Antibody recognition of a bacterial DUF4258 domain-containing protein

An isoleucine on a β-strand, offering both a greasy side chain and a hydrogen-bonding backbone, distinguished this largely polar site on a bacterial DUF4258 domain-containing protein. The binder was an antibody Fv. All structures and binding effects here were computed, and no design was made or tested.

Target: MPKAAVNASIPPAAGANAARYVTIIYTKHALEMLAQRKLKKELADECAKNPDKILPAREDKKIYLKNFGKNYLKLIISEEEKQLVVVTLYWLAKKRSEK

Starting Fv: VH: EVQLQESGPSLVKPSQTLSLTCSVTGDSVTSGRWSWIRKFPGNKLEYMGYISSRGRTYYHPSLKSRISITRDTSKNQYYLQLNSVTTEDTATYYCASREPWVWGAGTTVTVSS VL: DIVLTQSPATLSVTPGDSVSLSCRASQSVKSVLHWYQQKSHESPRLLIKYGNILASGIPSRFSGSGSGTDFTLSINSVETEDFGMYFCQQDLALILTFGGGTKLEIK

In silico complex, binder last:
Amino acid sequence: MPKAAVNASIPPAAGANAARYVTIIYTKHALEMLAQRKLKKELADECAKNPDKILPAREDKKIYLKNFGKNYLKLIISEEEKQLVVVTLYWLAKKRSEK
Amino acid sequence: EVQLQESGPSLVKPSQTLSLTCSVTGDSVTSGRWSWIRKFPGNKLEYMGYISSRGRTYYHPSLKSRISITRDTSKNQYYLQLNSVTTEDTATYYCASREPWVWGAGTTVTVSS
Amino acid sequence: DIVLTQSPATLSVTPGDSVSLSCRASQSVKSVLHWYQQKSHESPRLLIKYGNILASGIPSRFSGSGSGTDFTLSINSVETEDFGMYFCQQDLALILTFGGGTKLEIK
């Protein structure tokens, strides 16, 4: 992402408008979960940059959700002023009513 | 339960500085984001900016050259300072918290000669 | 800036009617849209957060739906205490913006 950001690329999470966040940071725990849960970092980055849904979570954190076909990816995000901190993440099975 | 109360002058002359205080009870100004919002005649609302839990500020770009938001943690207060006001700054000013969004009662400020 | 357009500007109803208020965003705000009520001489009061989550202490006759660019606030069986102004607000972009409001008034 560093070279794309230099060319006035759209920041993550906010789409094309006055985005609040410019970088995505993974905690040590989140990096461990990527490995344990067989998650590609690229998919987590995409969810953080362009989620389908954002919901409140405990302790001022947010839930970022993105539909990747068979499953949703769920990120627990701490929104900092100029960065998104991915605290943990995992796949969610889609509910039947959402097919 | 969070409560917010604005205080300050109701009349300010053009070119002067508007200074408002928000007194917070039921939570700490070091917890969350603490905002200033104003409502113009005609019911148009403008988000002015905030001060974060860590004391960092964000300002609406149209106001960035004239606005300052600060806090005093010992008094559990935060402040709006708006420099070089004109009649276009006449509005009702609100302080507000984020998550949950709770608003103060508002204070009407008229900018007039 | 993300522009929020509310319609109608004024809605005249009789208590007991059910109503829907519209908020349309110029760009997707995902699910991060909030609804407020402001009665005369009162501060704004949060009704719905994140498109469809009822705020604490708000009667169940209020509900929200929609995502992306089109959002609806619904009031099932309007009560006399419900008359006043209703605002939507997006909280996705760094520049937070509000709709122009809908006035709910007695017919």

Heavy- and light-chain residues carry the prefixes H: and L:, and target residues have none. Numbering is sequential along each chain and follows no antibody scheme. Initially, the light chain lay against that isoleucine, Ile54, its neighbors from Asn50 to Pro56, and Arg20, while heavy-chain arginines faced Glu79, Glu80 and Glu81. Each step was compared with the parent, the best design up to that point.

Step 1. L:Lys30Tyr + L:Ser31Ile altered CDR-L1, where the lysine hydrogen-bonded to Asn50 and the Pro51 backbone, and the serine lay against Lys53 and bonded to the Ile54 backbone. The variant ranked far lower and was dropped. It had no reliable pose. Isoleucine has no side-chain donor and tyrosine is bulkier than lysine, so the pair probably disrupted these polar contacts.

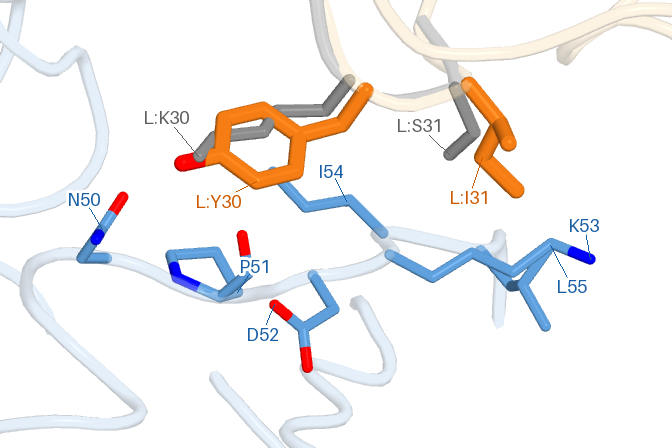
L:Lys30Tyr + L:Ser31Ile laid onto the parent's pose near Asn50 to Leu55, with old side chains gray, new ones orange and target residues blue. Each close-up shows one of several predicted models, with close polar atoms joined by dashes; the discussion ignores those that don't recur across predictions.

Step 2. L:Ser31Asn + L:Asp91Ser replaced the same serine and a CDR-L3 aspartate without a steady target partner. Predicted binding was stronger, and this became the parent. L:Asn31 kept the Lys53 contact and the Ile54 backbone bond, as suited a small polar donor, while L:Ser91 only grazed Arg20. Such similar contacts left the gain unexplained.

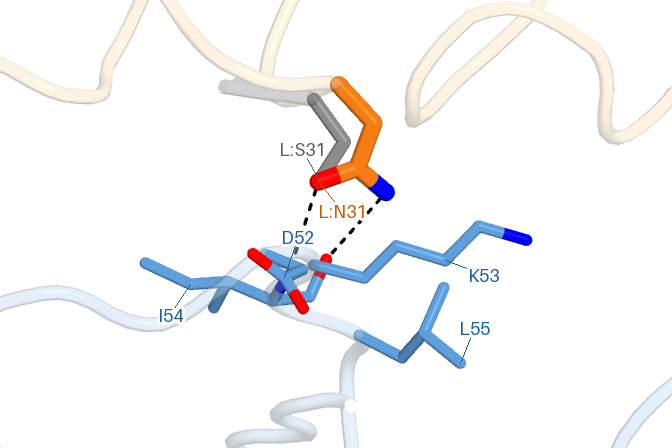
L:Ser31Asn beside Asp52, Lys53, Ile54 and Leu55.

Step 3. H:Glu99Trp + L:Asn31Leu exchanged a CDR-H3 glutamate, salt-bridged to Lys62, and the asparagine bonded to Ile54. A large predicted loss left the parent in place. No dependable pose emerged. Leucine approximates asparagine in size but lacks its amide, and tryptophan replaces a charge with bulk, so either could have been responsible.

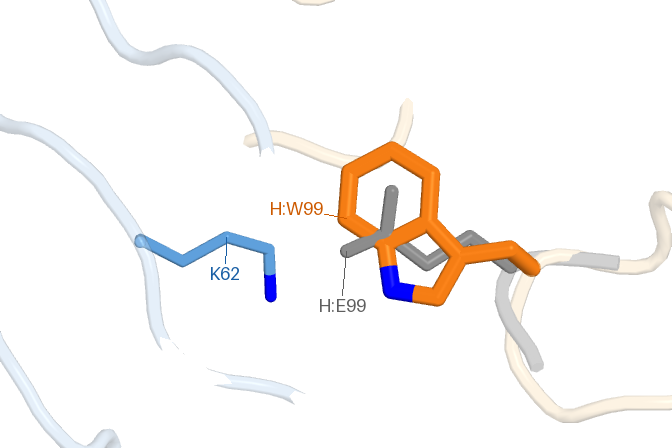
H:Glu99Trp laid onto the parent's pose near Lys62.

Step 4. H:Arg98Tyr + L:Leu92Gly changed both CDR3 loops. In this parent, the arginine formed a salt bridge with Asp60, while the leucine touched Ala16 and bonded to Arg20 through its backbone. The variant ranked much worse and was discarded. Its placement was uncertain. Tyrosine could not supply the positive charge, and glycine may have both removed packing and loosened its loop.

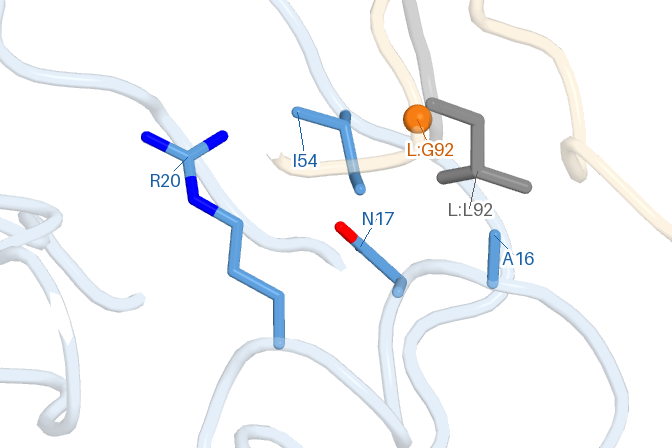
L:Leu92Gly with Ala16, Asn17, Arg20 and Ile54.

Step 5. H:Arg56Asn + L:Lys30Arg replaced a CDR-H2 arginine resting on Glu81 and the lysine bonded to Asn50 and Pro51. Predicted binding was weaker, so the parent stayed. H:Asn56 scarcely reached Glu81. L:Arg30 kept the Pro51 backbone bond but touched Asn50 without bonding to it. Reach and donor geometry seemed to matter, although their effects could not be separated.

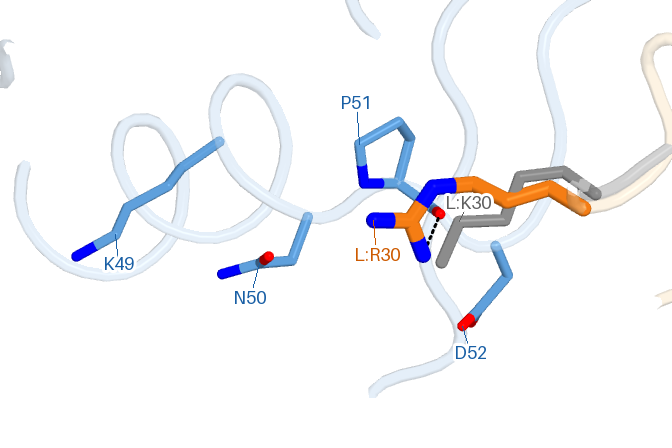
L:Lys30Arg beside Lys49, Asn50, Pro51 and Asp52.

Step 6. H:Tyr50Phe + L:Tyr50Leu altered a tyrosine in each CDR2. The heavy-chain ring only brushed Glu81, whereas the light-chain ring covered Ile54 and Pro56. This pair ranked far lower and was set aside. No pose could be trusted. Leucine may have been a poor substitute for a flat ring against proline, though the missing heavy-chain hydroxyl could also have mattered.

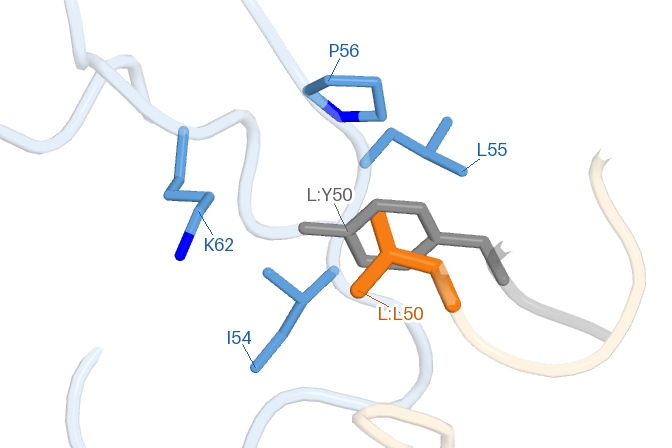
L:Tyr50Leu with Ile54, Leu55, Pro56 and Lys62.

Step 7. L:Ser91Asn + L:Leu96Tyr enlarged two CDR-L3 residues, the serine grazing Arg20 and a leucine with no lasting target contact. The result was a predicted loss, and neither was kept. The new side chains found no steady partners, the pose shifted, and the H:Arg56 contact with Glu81 and the H:Arg98 bridge to Asp60 disappeared. Added bulk apparently acted indirectly, by changing how the Fv sat.

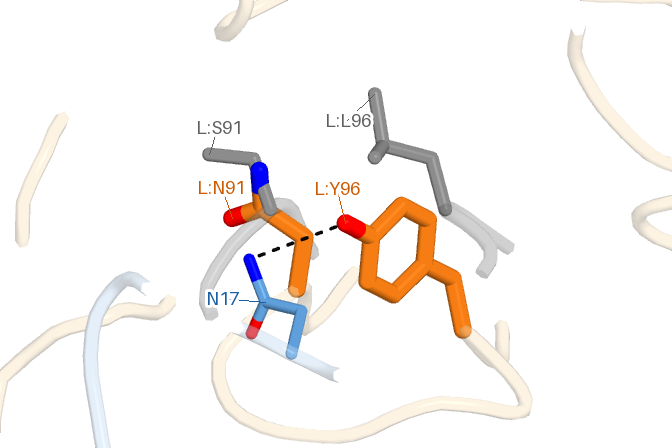
L:Ser91Asn + L:Leu96Tyr with Asn17.

Step 8. H:Gly32Ile + H:Glu99Tyr replaced a CDR-H1 glycine without a steady target contact and the glutamate paired with Lys62. Predicted binding was much weaker, and the parent was retained. H:Tyr99 leaned on Lys62 and hydrogen-bonded to it, while H:Ile32 just reached Asp60. The neutral bond may have been a poor trade for the charge pair, or a branched residue may have strained the loop.

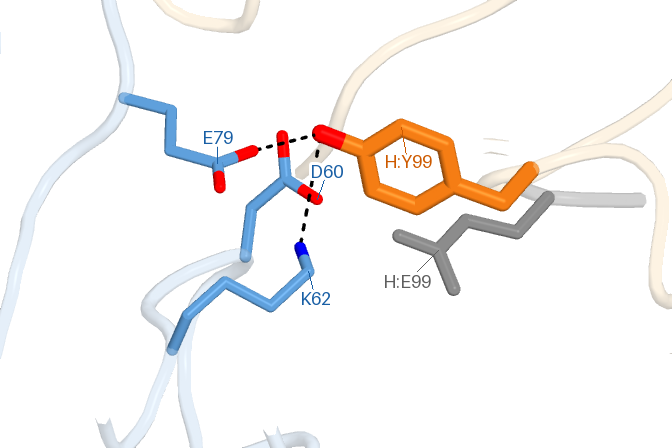
H:Glu99Tyr with Asp60, Lys62 and Glu79.

Step 9. L:Leu92Tyr + L:Ala93Val changed adjacent CDR-L3 residues. The leucine touched Ala16 and made a backbone bond to Arg20, which the alanine grazed. The variant ranked higher and became the parent. L:Tyr92 preserved that bond and lay against both Arg20 and Ile54, while L:Val93 lightly touched Ala19 and Arg20. A ring spanning two parts of the site was a plausible benefit, though its share was not isolated.

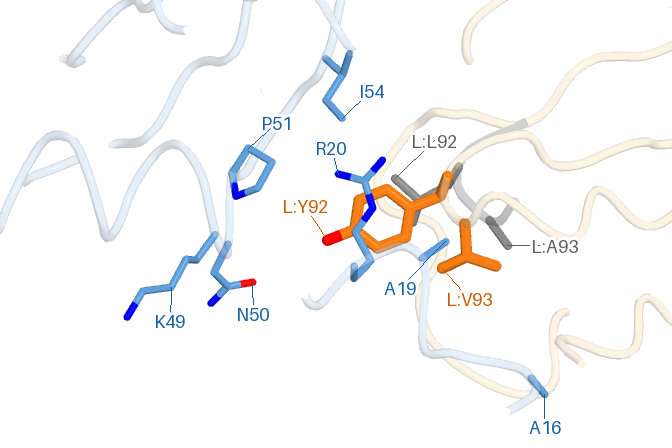
L:Leu92Tyr + L:Ala93Val with Ala16, Ala19, Arg20 and Ile54.

Step 10. L:Val32Ala + L:Tyr92Phe trimmed two residues touching Ile54, the tyrosine also engaging Arg20. The design ranked worse and was not adopted. L:Phe92 kept those contacts and added Asn17, but L:Ala32 lost hold of Ile54. In the heavy chain, new contacts with Asp60, Glu79 and Glu81 accompanied loss of the H:Arg54 bridge to Glu80. Thinner cover over Ile54 was a likely cost, possibly alongside the lost bridge and hydroxyl.

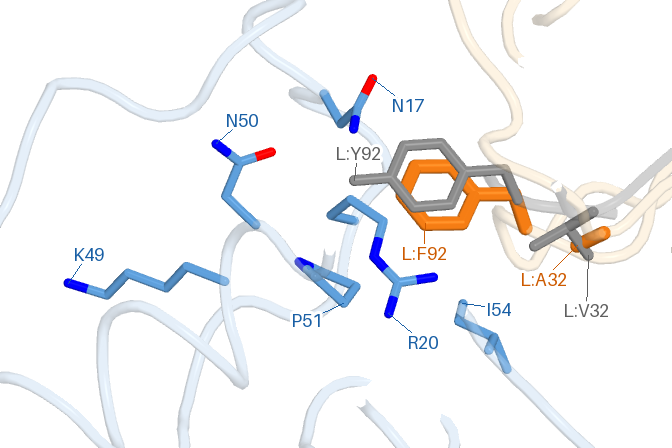
L:Val32Ala + L:Tyr92Phe with Asn17, Arg20 and Ile54.

Step 11. L:Lys30Phe + L:Tyr50Phe replaced the donor to Asn50 and Pro51 and the tyrosine lying along Ile54, Leu55 and Pro56. A large predicted loss ruled the pair out. The complex was not reliably placed. Since the ring survived at L:50, suspicion fell on the lost lysine bonds, echoing step 1, although the tyrosine hydroxyl might also have counted.

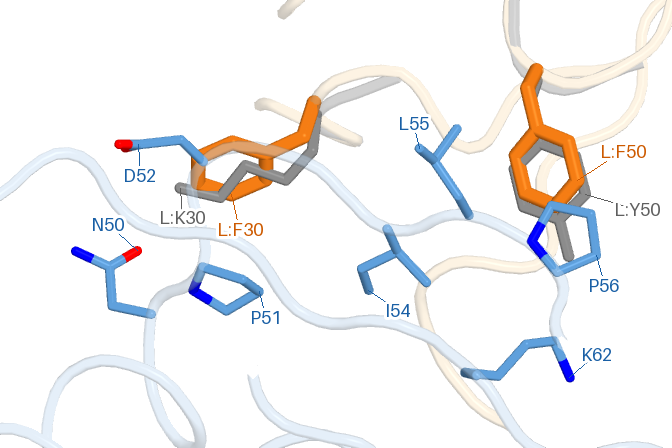
L:Lys30Phe + L:Tyr50Phe laid onto the parent's pose near Asn50, Pro51, Ile54 and Pro56.

Step 12. H:Tyr50Arg + L:Tyr92Glu put charges in place of the ring brushing Glu81 and the ring spanning Arg20 and Ile54. The variant ranked far below the parent, which stood. No credible pose was found. Each charge was opposite to that of a target neighbor, but glutamate probably covered Ile54 poorly, and arginine may have fitted badly within the Fv.

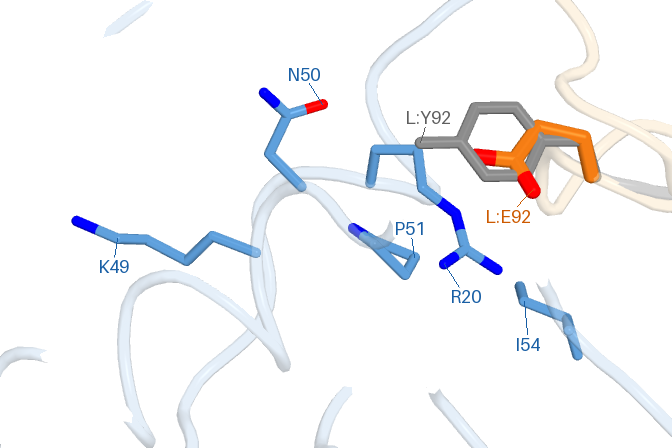
L:Tyr92Glu laid onto the parent's pose near Arg20, Pro51 and Ile54.

Step 13. H:Gly32Asn + L:Tyr50Asp replaced the glycine, now just touching Asp60, and the tyrosine over Ile54 to Pro56. Predicted binding was far weaker, and both were discarded. The pose was unresolved. A short carboxylate seemed ill suited to that nonpolar surface, and, as in step 8, giving up glycine may have added strain.

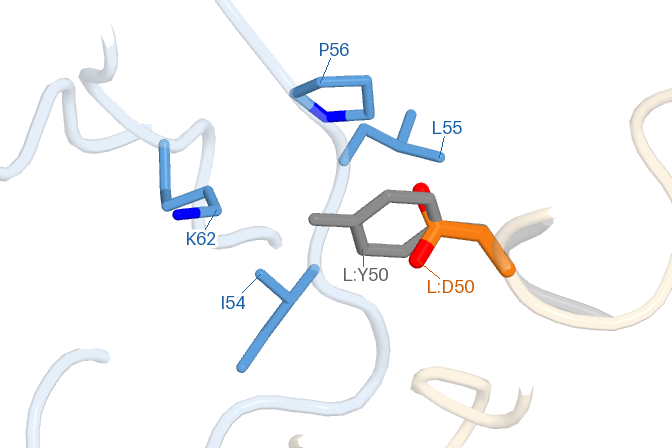
L:Tyr50Asp laid onto the parent's pose near Ile54, Leu55, Pro56 and Lys62.

Step 14. L:Asn31Glu + L:Tyr50Lys changed the asparagine touching Lys53 and bonded to Ile54, together with the tyrosine on the same strand. The parent again remained, as the variant ranked much lower. It yielded no convincing pose. Glutamate's side chain ordinarily cannot donate a hydrogen bond and lysine offers no ring, so both holds on the strand were probably compromised.

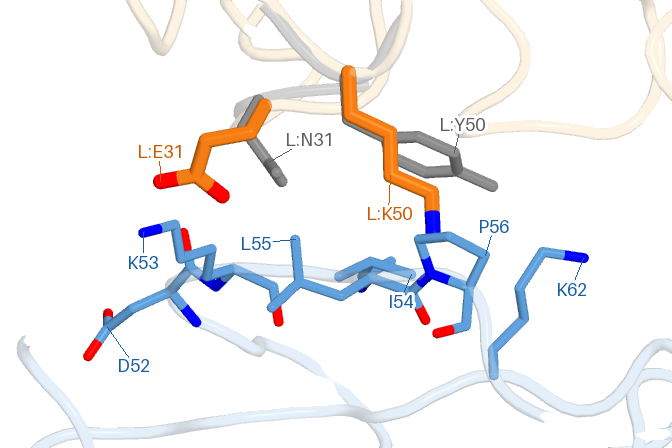
L:Asn31Glu + L:Tyr50Lys laid onto the parent's pose near Lys53, Ile54, Pro56 and Lys62.

Step 15. H:Arg33Trp + L:Val32Ile replaced a CDR-H1 arginine bonded to the Glu79 backbone and the valine against Ile54. The predicted loss was large, and the variant was dropped. Without a trustworthy pose, the cause was unclear. The indole might have fitted poorly, or one extra carbon might have crowded Ile54.

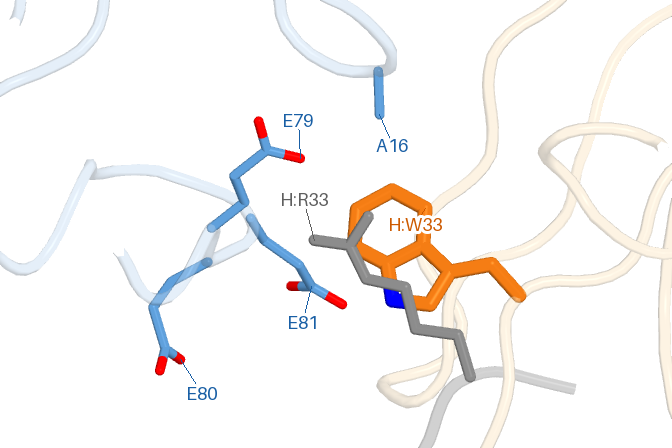
H:Arg33Trp with Ala16, Glu79, Glu80 and Glu81.

Step 16. H:Arg33Trp + L:Leu94Ile paired the same heavy-chain substitution with a change to a CDR-L3 leucine that grazed Glu81. A predicted gain made this the parent. H:Trp33 rested on Glu80 and Glu81, while L:Ile94 touched Tyr21 and formed a backbone-to-backbone bond with Ala19. H:Ser52 gained a bond to Glu81, and H:Arg98 one to the Glu79 backbone. These additions apparently outweighed H:Glu99 losing its Lys62 bridge and approaching the like-charged Asp60. Tryptophan was thus tolerated here, pointing to L:Val32Ile as the likelier problem in step 15.

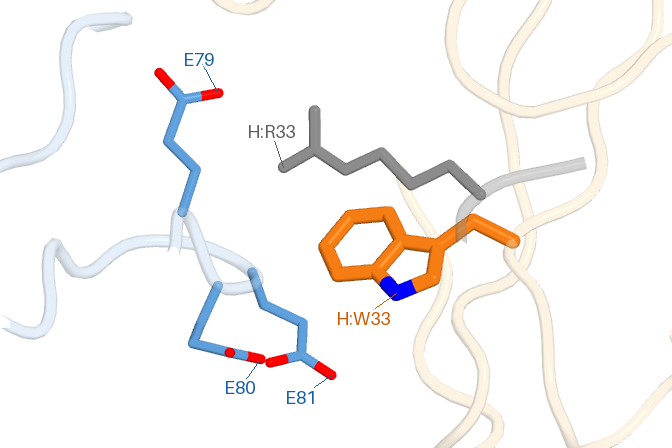
H:Arg33Trp with Glu79, Glu80 and Glu81.

The step 16 design was the best overall, carrying H:Arg33Trp + L:Ser31Asn + L:Asp91Ser + L:Leu92Tyr + L:Ala93Val + L:Leu94Ile. It ranked far higher than the start, with a moderately confident predicted interface.

Final Fv: VH: EVQLQESGPSLVKPSQTLSLTCSVTGDSVTSGWWSWIRKFPGNKLEYMGYISSRGRTYYHPSLKSRISITRDTSKNQYYLQLNSVTTEDTATYYCASREPWVWGAGTTVTVSS VL: DIVLTQSPATLSVTPGDSVSLSCRASQSVKNVLHWYQQKSHESPRLLIKYGNILASGIPSRFSGSGSGTDFTLSINSVETEDFGMYFCQQSYVIILTFGGGTKLEIK

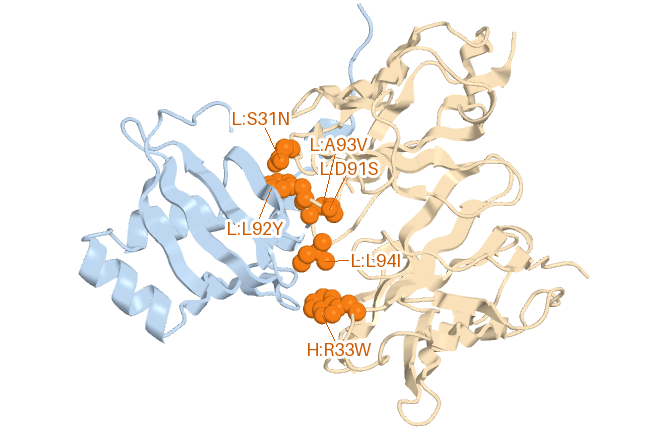
The whole final complex, with the target pale blue, the binder pale orange and side chains differing from the start as orange spheres.

Because substitutions came in pairs, preferences at single positions remained inferences. The predictions favored surrounding Ile54 with valine at L:32 and tyrosines at L:50 and L:92, which also reached Pro56 and Arg20, respectively. They favored lysine at L:30 for Asn50 and Pro51, and a small neutral donor at L:31 for the Ile54 backbone. Branched nonpolar residues at L:93 and L:94 suited Ala19 to Tyr21. The acidic stretch from Glu79 to Glu81 was best met by tryptophan at H:33, serine at H:52 and arginines at H:54, H:56 and H:98.

The predictions disfavored aromatics at L:30, nonpolar or acidic residues at L:31, resizing L:Val32, replacing either tyrosine numbered 50 and placing a charge at L:92. They also argued against added bulk at H:32, L:91 and L:96, and against aromatics at H:98 and H:99. Overall, they favored close nonpolar cover around Ile54, bordered by hydrogen bonds to the target's backbone.